# Designing a nanobody against a hydrogenase maturation protease

The target, a hydrogenase maturation protease from a Deltaproteobacteria bacterium: MTRTMDDEERRYDTIILGSGNILFGDDGFGPAVVDHLLRNFDLPGTALALDVGTGIQEILFDILLSENPPRKILVVDVLDQQAPPGKLFWLKPDALQKRGNGIFSLHLPPAPEMLKELEKKGIEVWVLCCQPGEISQTMRIGLSPIMAQAVLKACDKIYKILNRTSDDSD

The starting nanobody: QVKLEESGGGLVQAGGSLRLSCAASGRLEDFPNTGWFRQTPGKERELVAAIKWRGGRTHYADSVKGRFTISRDNAKSTVYLQMNSLKPEDTAVYYCAARLRSRNKFYWGPGTQVTVSS

Folding the sequences together gives this model.
């Protein structure tokens, strides 16, 4: 069973949100990272990893109203940064807003304004973005080989964050 | 099946007030979170105000803080948005939204137009 935000008395230190659509090629990167974390890593009880698909706004809405919000949110998604495919970047919500929906983003609907509202409530928010190779305009399941390798790297980066004490990243 | 219906929109002069209502056909106790979004042409929907069904915790966008108040009436299965000190920038279609625990998507009303003239 997947853990959910419905456990209102539980407080997670870190919530990881994999955003994107697995039916359209590299747009499935975020969900793939979450799936790989859940299948292959022993996440601490203070962490929650969720495949939110295309429904990230719904989860952020729940967090905004939570009595026990997390200390940290990590969003995992693709974003066209005009970089080599598979390149990983950490971005703050403000960097997303300066670029609108990202440079030439077609199917990357982060909610920068809602993420900024979460930051104002004291939550540390980061977006782990991956440069996509190609996002399919027709239904095609599966990541390109470069993006599949990026999933492994993203999981390692996330897992290192989960094993730090709070405040180490100051 | 849950159905949401907004009412109370209309035309108002700047500085005026409106009260929006969102009636639900189901029990709002099944909706842990509800709220109001708004949309202007060519822009994405943005959150205006939200309220937790149990406990009544609220959240407001900065642009409406101090001017708008969200509330609920559990007996009537209704959520309200009291909108005071309205500005032309508040002109939008306002949507009621409900977040059901067992679903991954919002339930949306059809929207109600609010127009604020200068």
């Amino acid at each position: 069973m997947t853990r959910t935000m419905d456990d209102e008395e539980r407080r997670y230190d870190t919530i990881i949100l994999g955003s994107g659509n697995i039916l359209f090629g590299d747009d499935g990167f975020g969900p793939a990272v979450v799936d790989h974390l859940l299948r292959n890593f022993d996440l601490p009880g203070t962490a929650l990893a969720l495949d939110v698909g295309t429904g990230i706004q719904e989860i952020l809405f729940d967090i905004l109203l939570s009595e026990n919000p997390p200390r940290k949110i990590l969003v995992v998604d693709v974003l066209d940064q005009q970089a080599p495919p598979g390149k990983l970047f950490w971005l703050k919500p403000d960097a997303l807003q300066k670029r609108g929906n990202g440079i030439f983003s077609l199917h990357l609907p982060p909610a920068p304004e809602m993420l900024k509202e979460l930051e104002k409530k004291g939550i540390e928010v980061w977006v782990l973005c991956c440069q996509p190779g190609e996002i399919s305009q027709t239904m095609r399941i599966g990541l390109s080989p470069i993006m599949a390798q990026a999933v492994l790297k993203a999981c390692d980066k996330i897992y290192k964050i989960l094993n730090r004490t709070s405040d180490d990243s100051d | 099946q849950v159905k949401l219906e907004e009412s109370g929109g209309g035309l108002v002069q700047a500085g005026g007030s409106l009260r929006l209502s969102c009636a639900a056909s189901g029990r709002l106790e099944d909706f842990p979170n509800t709220g109001w979004f708004r949309q202007t042409p060519g822009k994405e929907r943005e959150l205006v105000a939200a309220i937790k069904w149990r406990g009544g915790r609220t959240h407001y966008a900065d642009s409406v803080k101090g001017r708008f108040t969200i509330s609920r009436d559990n007996a009537k299965s209704t959520v309200y948005l009291q909108m005071n000190s309205l500005k032309p920038e508040d002109t939008a279609v306002y949507y009621c939204a409900a977040r059901l625990r067992s679903r991954n998507k919002f339930y949306w009303g059809p929207g109600t137009q609010v127009t604020v003239s200068s």

The target's site includes helical residues Q57, E58, F61, D62, L64, L65 and E117, with loop residues such as D6 and T54 nearby. Numbering is sequential along each chain, with no antibody scheme. All structures and binding outcomes here come from calculation, not experiment. Every mutation is in the binder and is tested on the working design, the best so far.

1. What do A50L, R57G and R99S do to the starting nanobody? They are predicted to impair binding. The binder shifts its pose, with L50 meeting target F61 and M114 where A50 met F61 and L65. G57 gives up most of the arginine's packing on target L65 and E67. In CDR3, S99 lies against target Q57 and cannot replace R99's salt bridge to target D62.

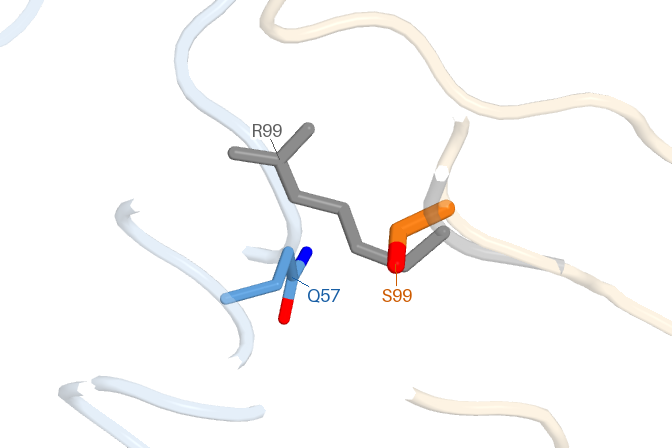
R99S near target Q57, with the old binder laid onto the new pose; in close-ups, old side chains are gray, new ones orange and target residues blue. These views use one predicted model apiece and draw its polar contacts as dashes; the description keeps to bonds found in a majority of the models.

2. How does the combination A50G, R99Y and F106L fare? It scores far below the working design, and no reliable pose emerges. Binder A50, R99 and F106 all originally rest against target F61. Trimming two and neutralizing the third probably costs both nonpolar contact and charge pairing.

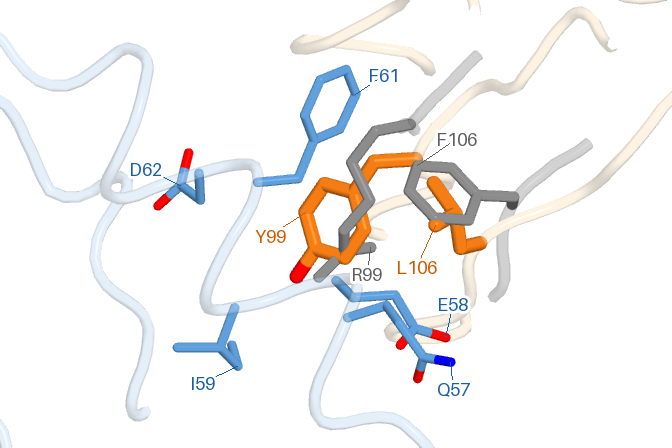
F106L and R99Y with target Q57, E58, I59, F61 and D62.

3. What about R99W with K105L? The predicted loss is large, and the binder's placement becomes uncertain. Tryptophan cannot form R99's salt bridge to target D62, nor can a leucine side chain supply K105's hydrogen bond to target T54.

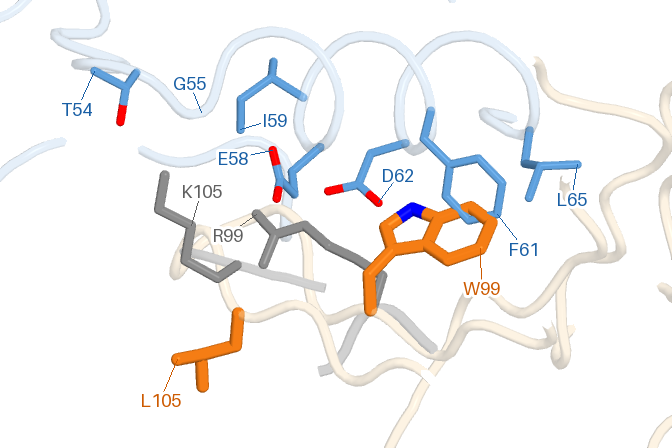
R99W and K105L laid onto the earlier pose, near target T54, E58, F61 and D62.

4. What follows from T34V and N104I? Predicted binding is stronger, and this becomes the working design. Position 34 in CDR1 only grazes target F61 before and after, while I104 in CDR3 adds a faint touch on target T2 to one on E58. The clearer change is at binder K105, which now packs against target E58, forms a salt bridge with it and hydrogen-bonds to T54's backbone. The mutations may help indirectly by positioning CDR3.

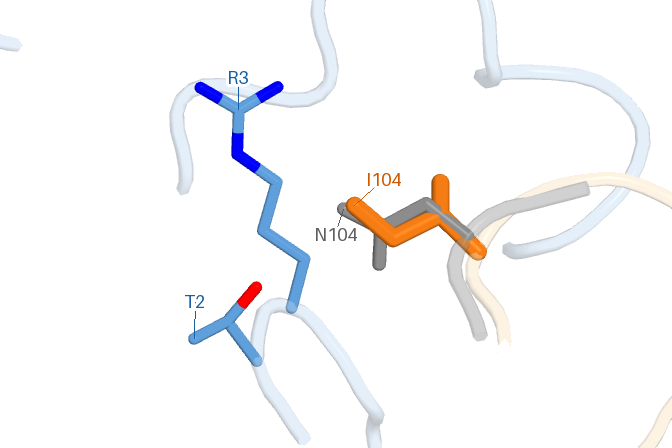
N104I with target T2 and R3.

5. How do W53L, K105V and F106M compare? The calculation strongly disfavors them and finds no dependable pose. Binder W53 has no lasting target contact, but valine removes K105's salt bridge to target E58. Methionine also replaces the flat F106 ring, which lies against target Q57, E58 and F61, with a flexible chain that may fit less well.

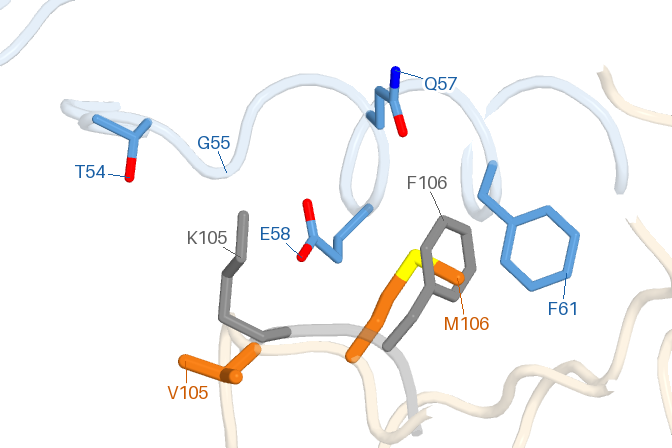
F106M and K105V with target T54, G55, Q57, E58 and F61.

6. What is the effect of K52Y, I104V and F106Y? Predicted binding is much weaker, with the pose unresolved. Binder I104 is marginal to the interface, whereas K52 in CDR2 pairs with target D6, a salt bridge tyrosine cannot make. Y106 keeps a ring but adds a hydroxyl that may be hard to accommodate.

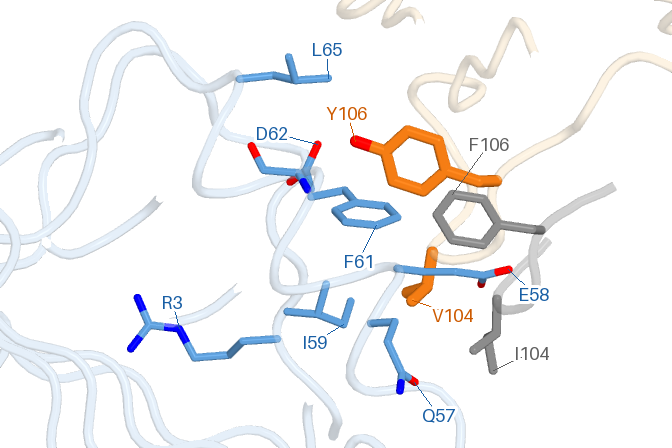
F106Y and I104V near target R3, Q57, E58 and F61.

7. And R99T with K105I? This design scores far below the working design and has no settled placement. Two short, branched side chains replace the long cations that reach target D62 and E58. As in design 3, neutralizing both positions probably leaves these acids without partners.

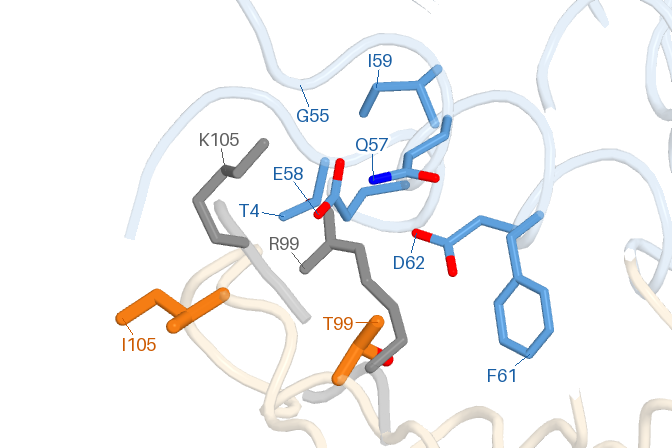
R99T and K105I laid onto the earlier pose, near target E58, F61 and D62.

8. Where do K52S and R99Q lead? They bring a large predicted loss, with no trustworthy pose. Both new residues can hydrogen-bond, but the salt bridges to target D6 and D62 are forfeited. Polarity alone appears insufficient, although neither mutation is tested separately.

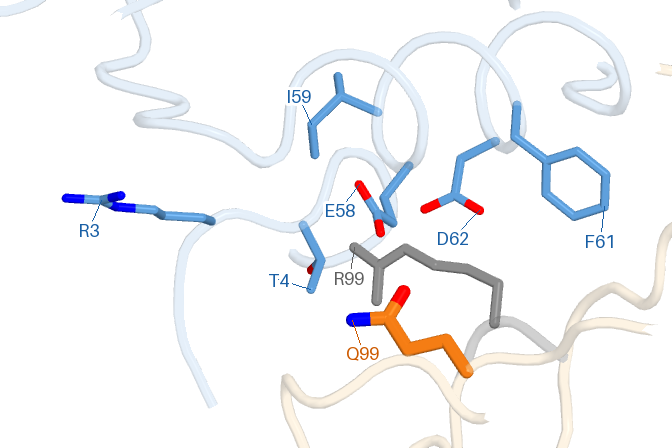
R99Q laid onto the earlier pose, near target R3, T4, E58, F61 and D62.

9. What happens with V34I and H59Q? They are predicted to impair binding greatly. Position 34 still just brushes target F61. In CDR2, Q59 keeps H59's contact with target L64 and hydrogen bond to E117, and adds one to K121, but no longer packs against those last two residues. The ring's packing may matter, though these modest changes do not explain so large a drop.

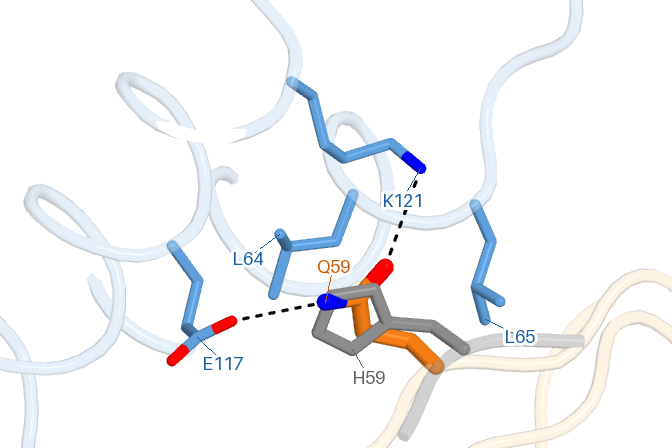
H59Q with target L64, L65, E117 and K121.

10. What do P32S, N33G and R54K bring? The result is a predicted gain, and all three enter the working design. In CDR1, S32 reaches target D6, which proline did not. G33 surrenders the asparagine's hydrogen bond to target D62 and most of its packing on F61 and L65, while position 54 stays clear of the target. Binder R57 gains a hydrogen bond to target S66's backbone, R99 meets target T4, and R101 regains a salt bridge to target D6. However, binder F37 leaves target F61 and M114, and H59 loses its hydrogen bond to target E117. A more flexible CDR1 may allow a better overall fit.

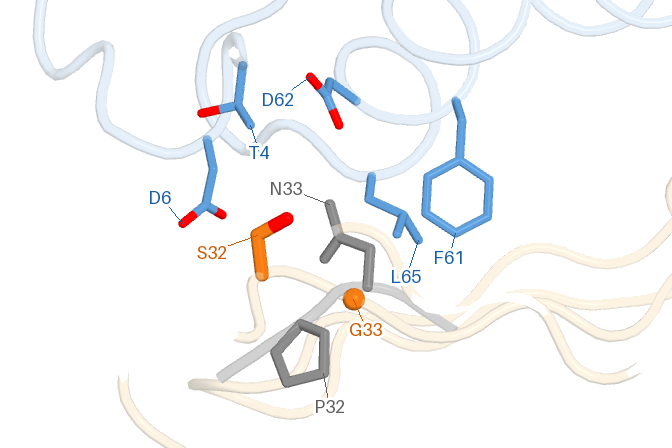
N33G and P32S with target T4, D6, F61, D62 and L65.

11. How do S32N and G35A perform? Predicted binding is weaker. N32 trades serine's contact with target D6 for a hydrogen bond to target D62, and A35 presses on target F61, which glycine only skimmed. Meanwhile, binder L47, R57 and R101 lose their links to target F61, S66 and D6, respectively. The added bulk may nudge the binder away from its other contacts.

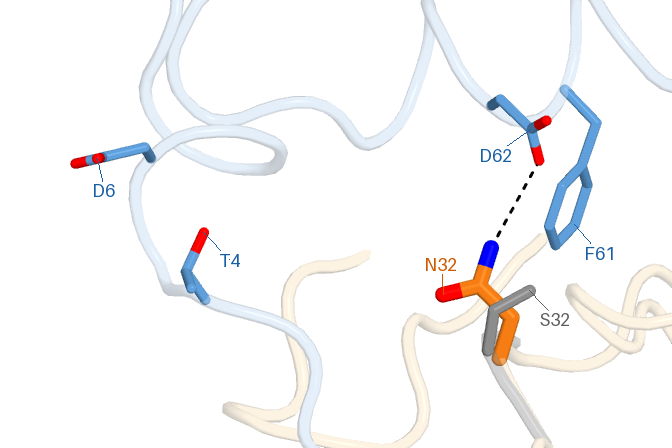
S32N with target T4, D6, F61 and D62.

12. What comes of G33D and L100A? The pair is heavily disfavored by the calculation, which cannot place the binder reliably. The original residues only brush target F61 and T4, respectively. Aspartate may be repelled by target D62, which the starting N33 reached, and losing L100 may alter CDR3's shape.

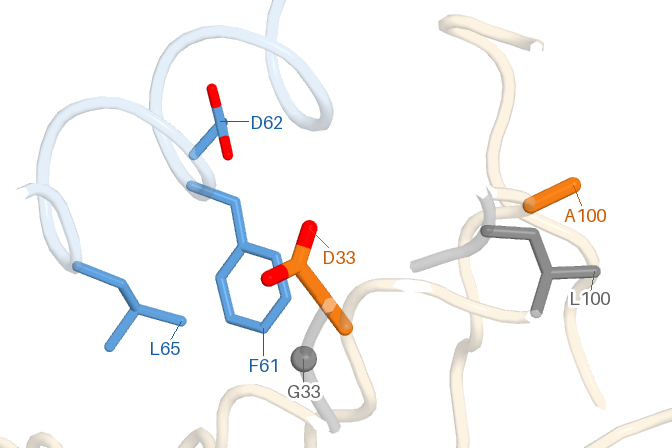
G33D and L100A with target F61, D62 and L65.

13. What about V34L and I104H? Predicted binding is essentially unchanged, so the working design stays. L34 remains at the fringe of target F61. H104 exchanges faint contacts with target R3 and E58 for a hydrogen bond to target V52's backbone, and the backbone of binder D62 gains one to target E117. Extra hydrogen bonds need not yield a net benefit.

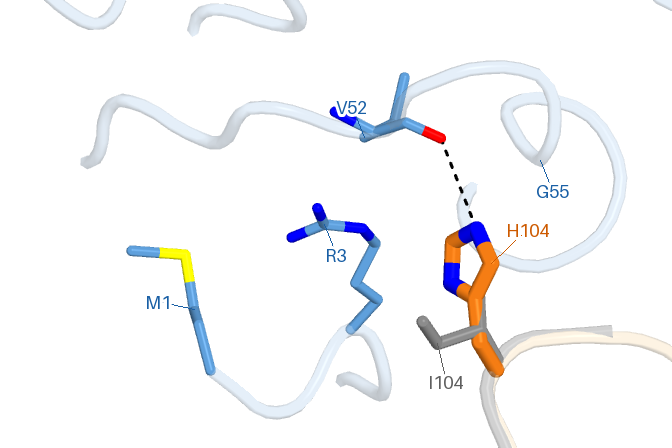
I104H with target M1, R3, V52 and G55.

14. How do G35F, A50N and R103S fare? They score far below the working design, leaving the pose undetermined. Binder R103 has no persistent target contact. A large ring at 35 probably crowds target F61, and N50 puts a polar amide where alanine meets the nonpolar F61 and L65 of the target.

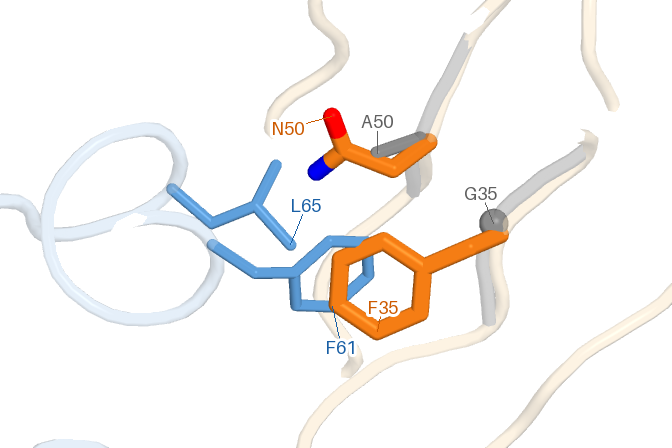
A50N and G35F laid onto the earlier pose, with target F61 and L65.

15. What results from G33S, W53L and I104N? The predicted loss is large, and no convincing pose is found. Binder G33 and I104 touch the target only lightly and W53 has no stable contact, so direct interactions explain little. Loop shape may be involved. W53L also appears in design 5, but never alone.

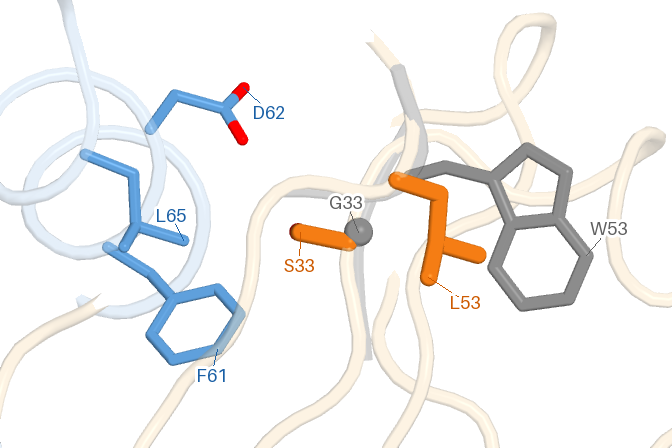
G33S and W53L with target F61, D62 and L65.

The best overall is design 10, carrying P32S, N33G, T34V, R54K and N104I. It scores far above the start, and its interface is predicted with confidence.

Its sequence: QVKLEESGGGLVQAGGSLRLSCAASGRLEDFSGVGWFRQTPGKERELVAAIKWKGGRTHYADSVKGRFTISRDNAKSTVYLQMNSLKPEDTAVYYCAARLRSRIKFYWGPGTQVTVSS

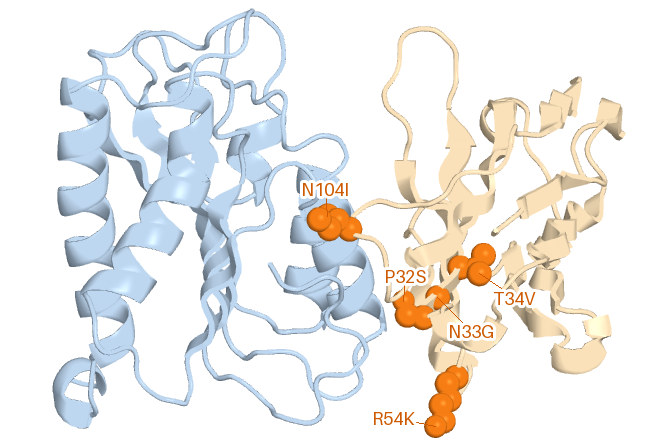
The final complex, with the target pale blue, the binder pale orange and side chains that differ from the start as orange spheres.

The predictions favor nonpolar contact around target F61, supported by positive charges facing the target's acids. Binder L47, a small A50 and the aromatic F106 cover F61. R99 packs there too and pairs with target D62, K105 pairs with target E58, K52 with target D6, and R101 with target D6 and D7. Binder R57 lies along target L65 to E67, and H59 rests on target L64, E117 and K121. In the framework, binder F37 and E44 meet target P110 and P109, while binder D62 pairs with target K120 despite sitting near the like-charged E117.

In CDR1, the calculations favor small residues at 32, 33 and 35, while 34 and CDR3's 104 allow some variation. They disfavor designs that neutralize binder positions 52, 99 or 105, replace F106 or H59, enlarge 35 or 50, or put an acid at 33. Because every mutation comes with others, these preferences are inferences from combinations.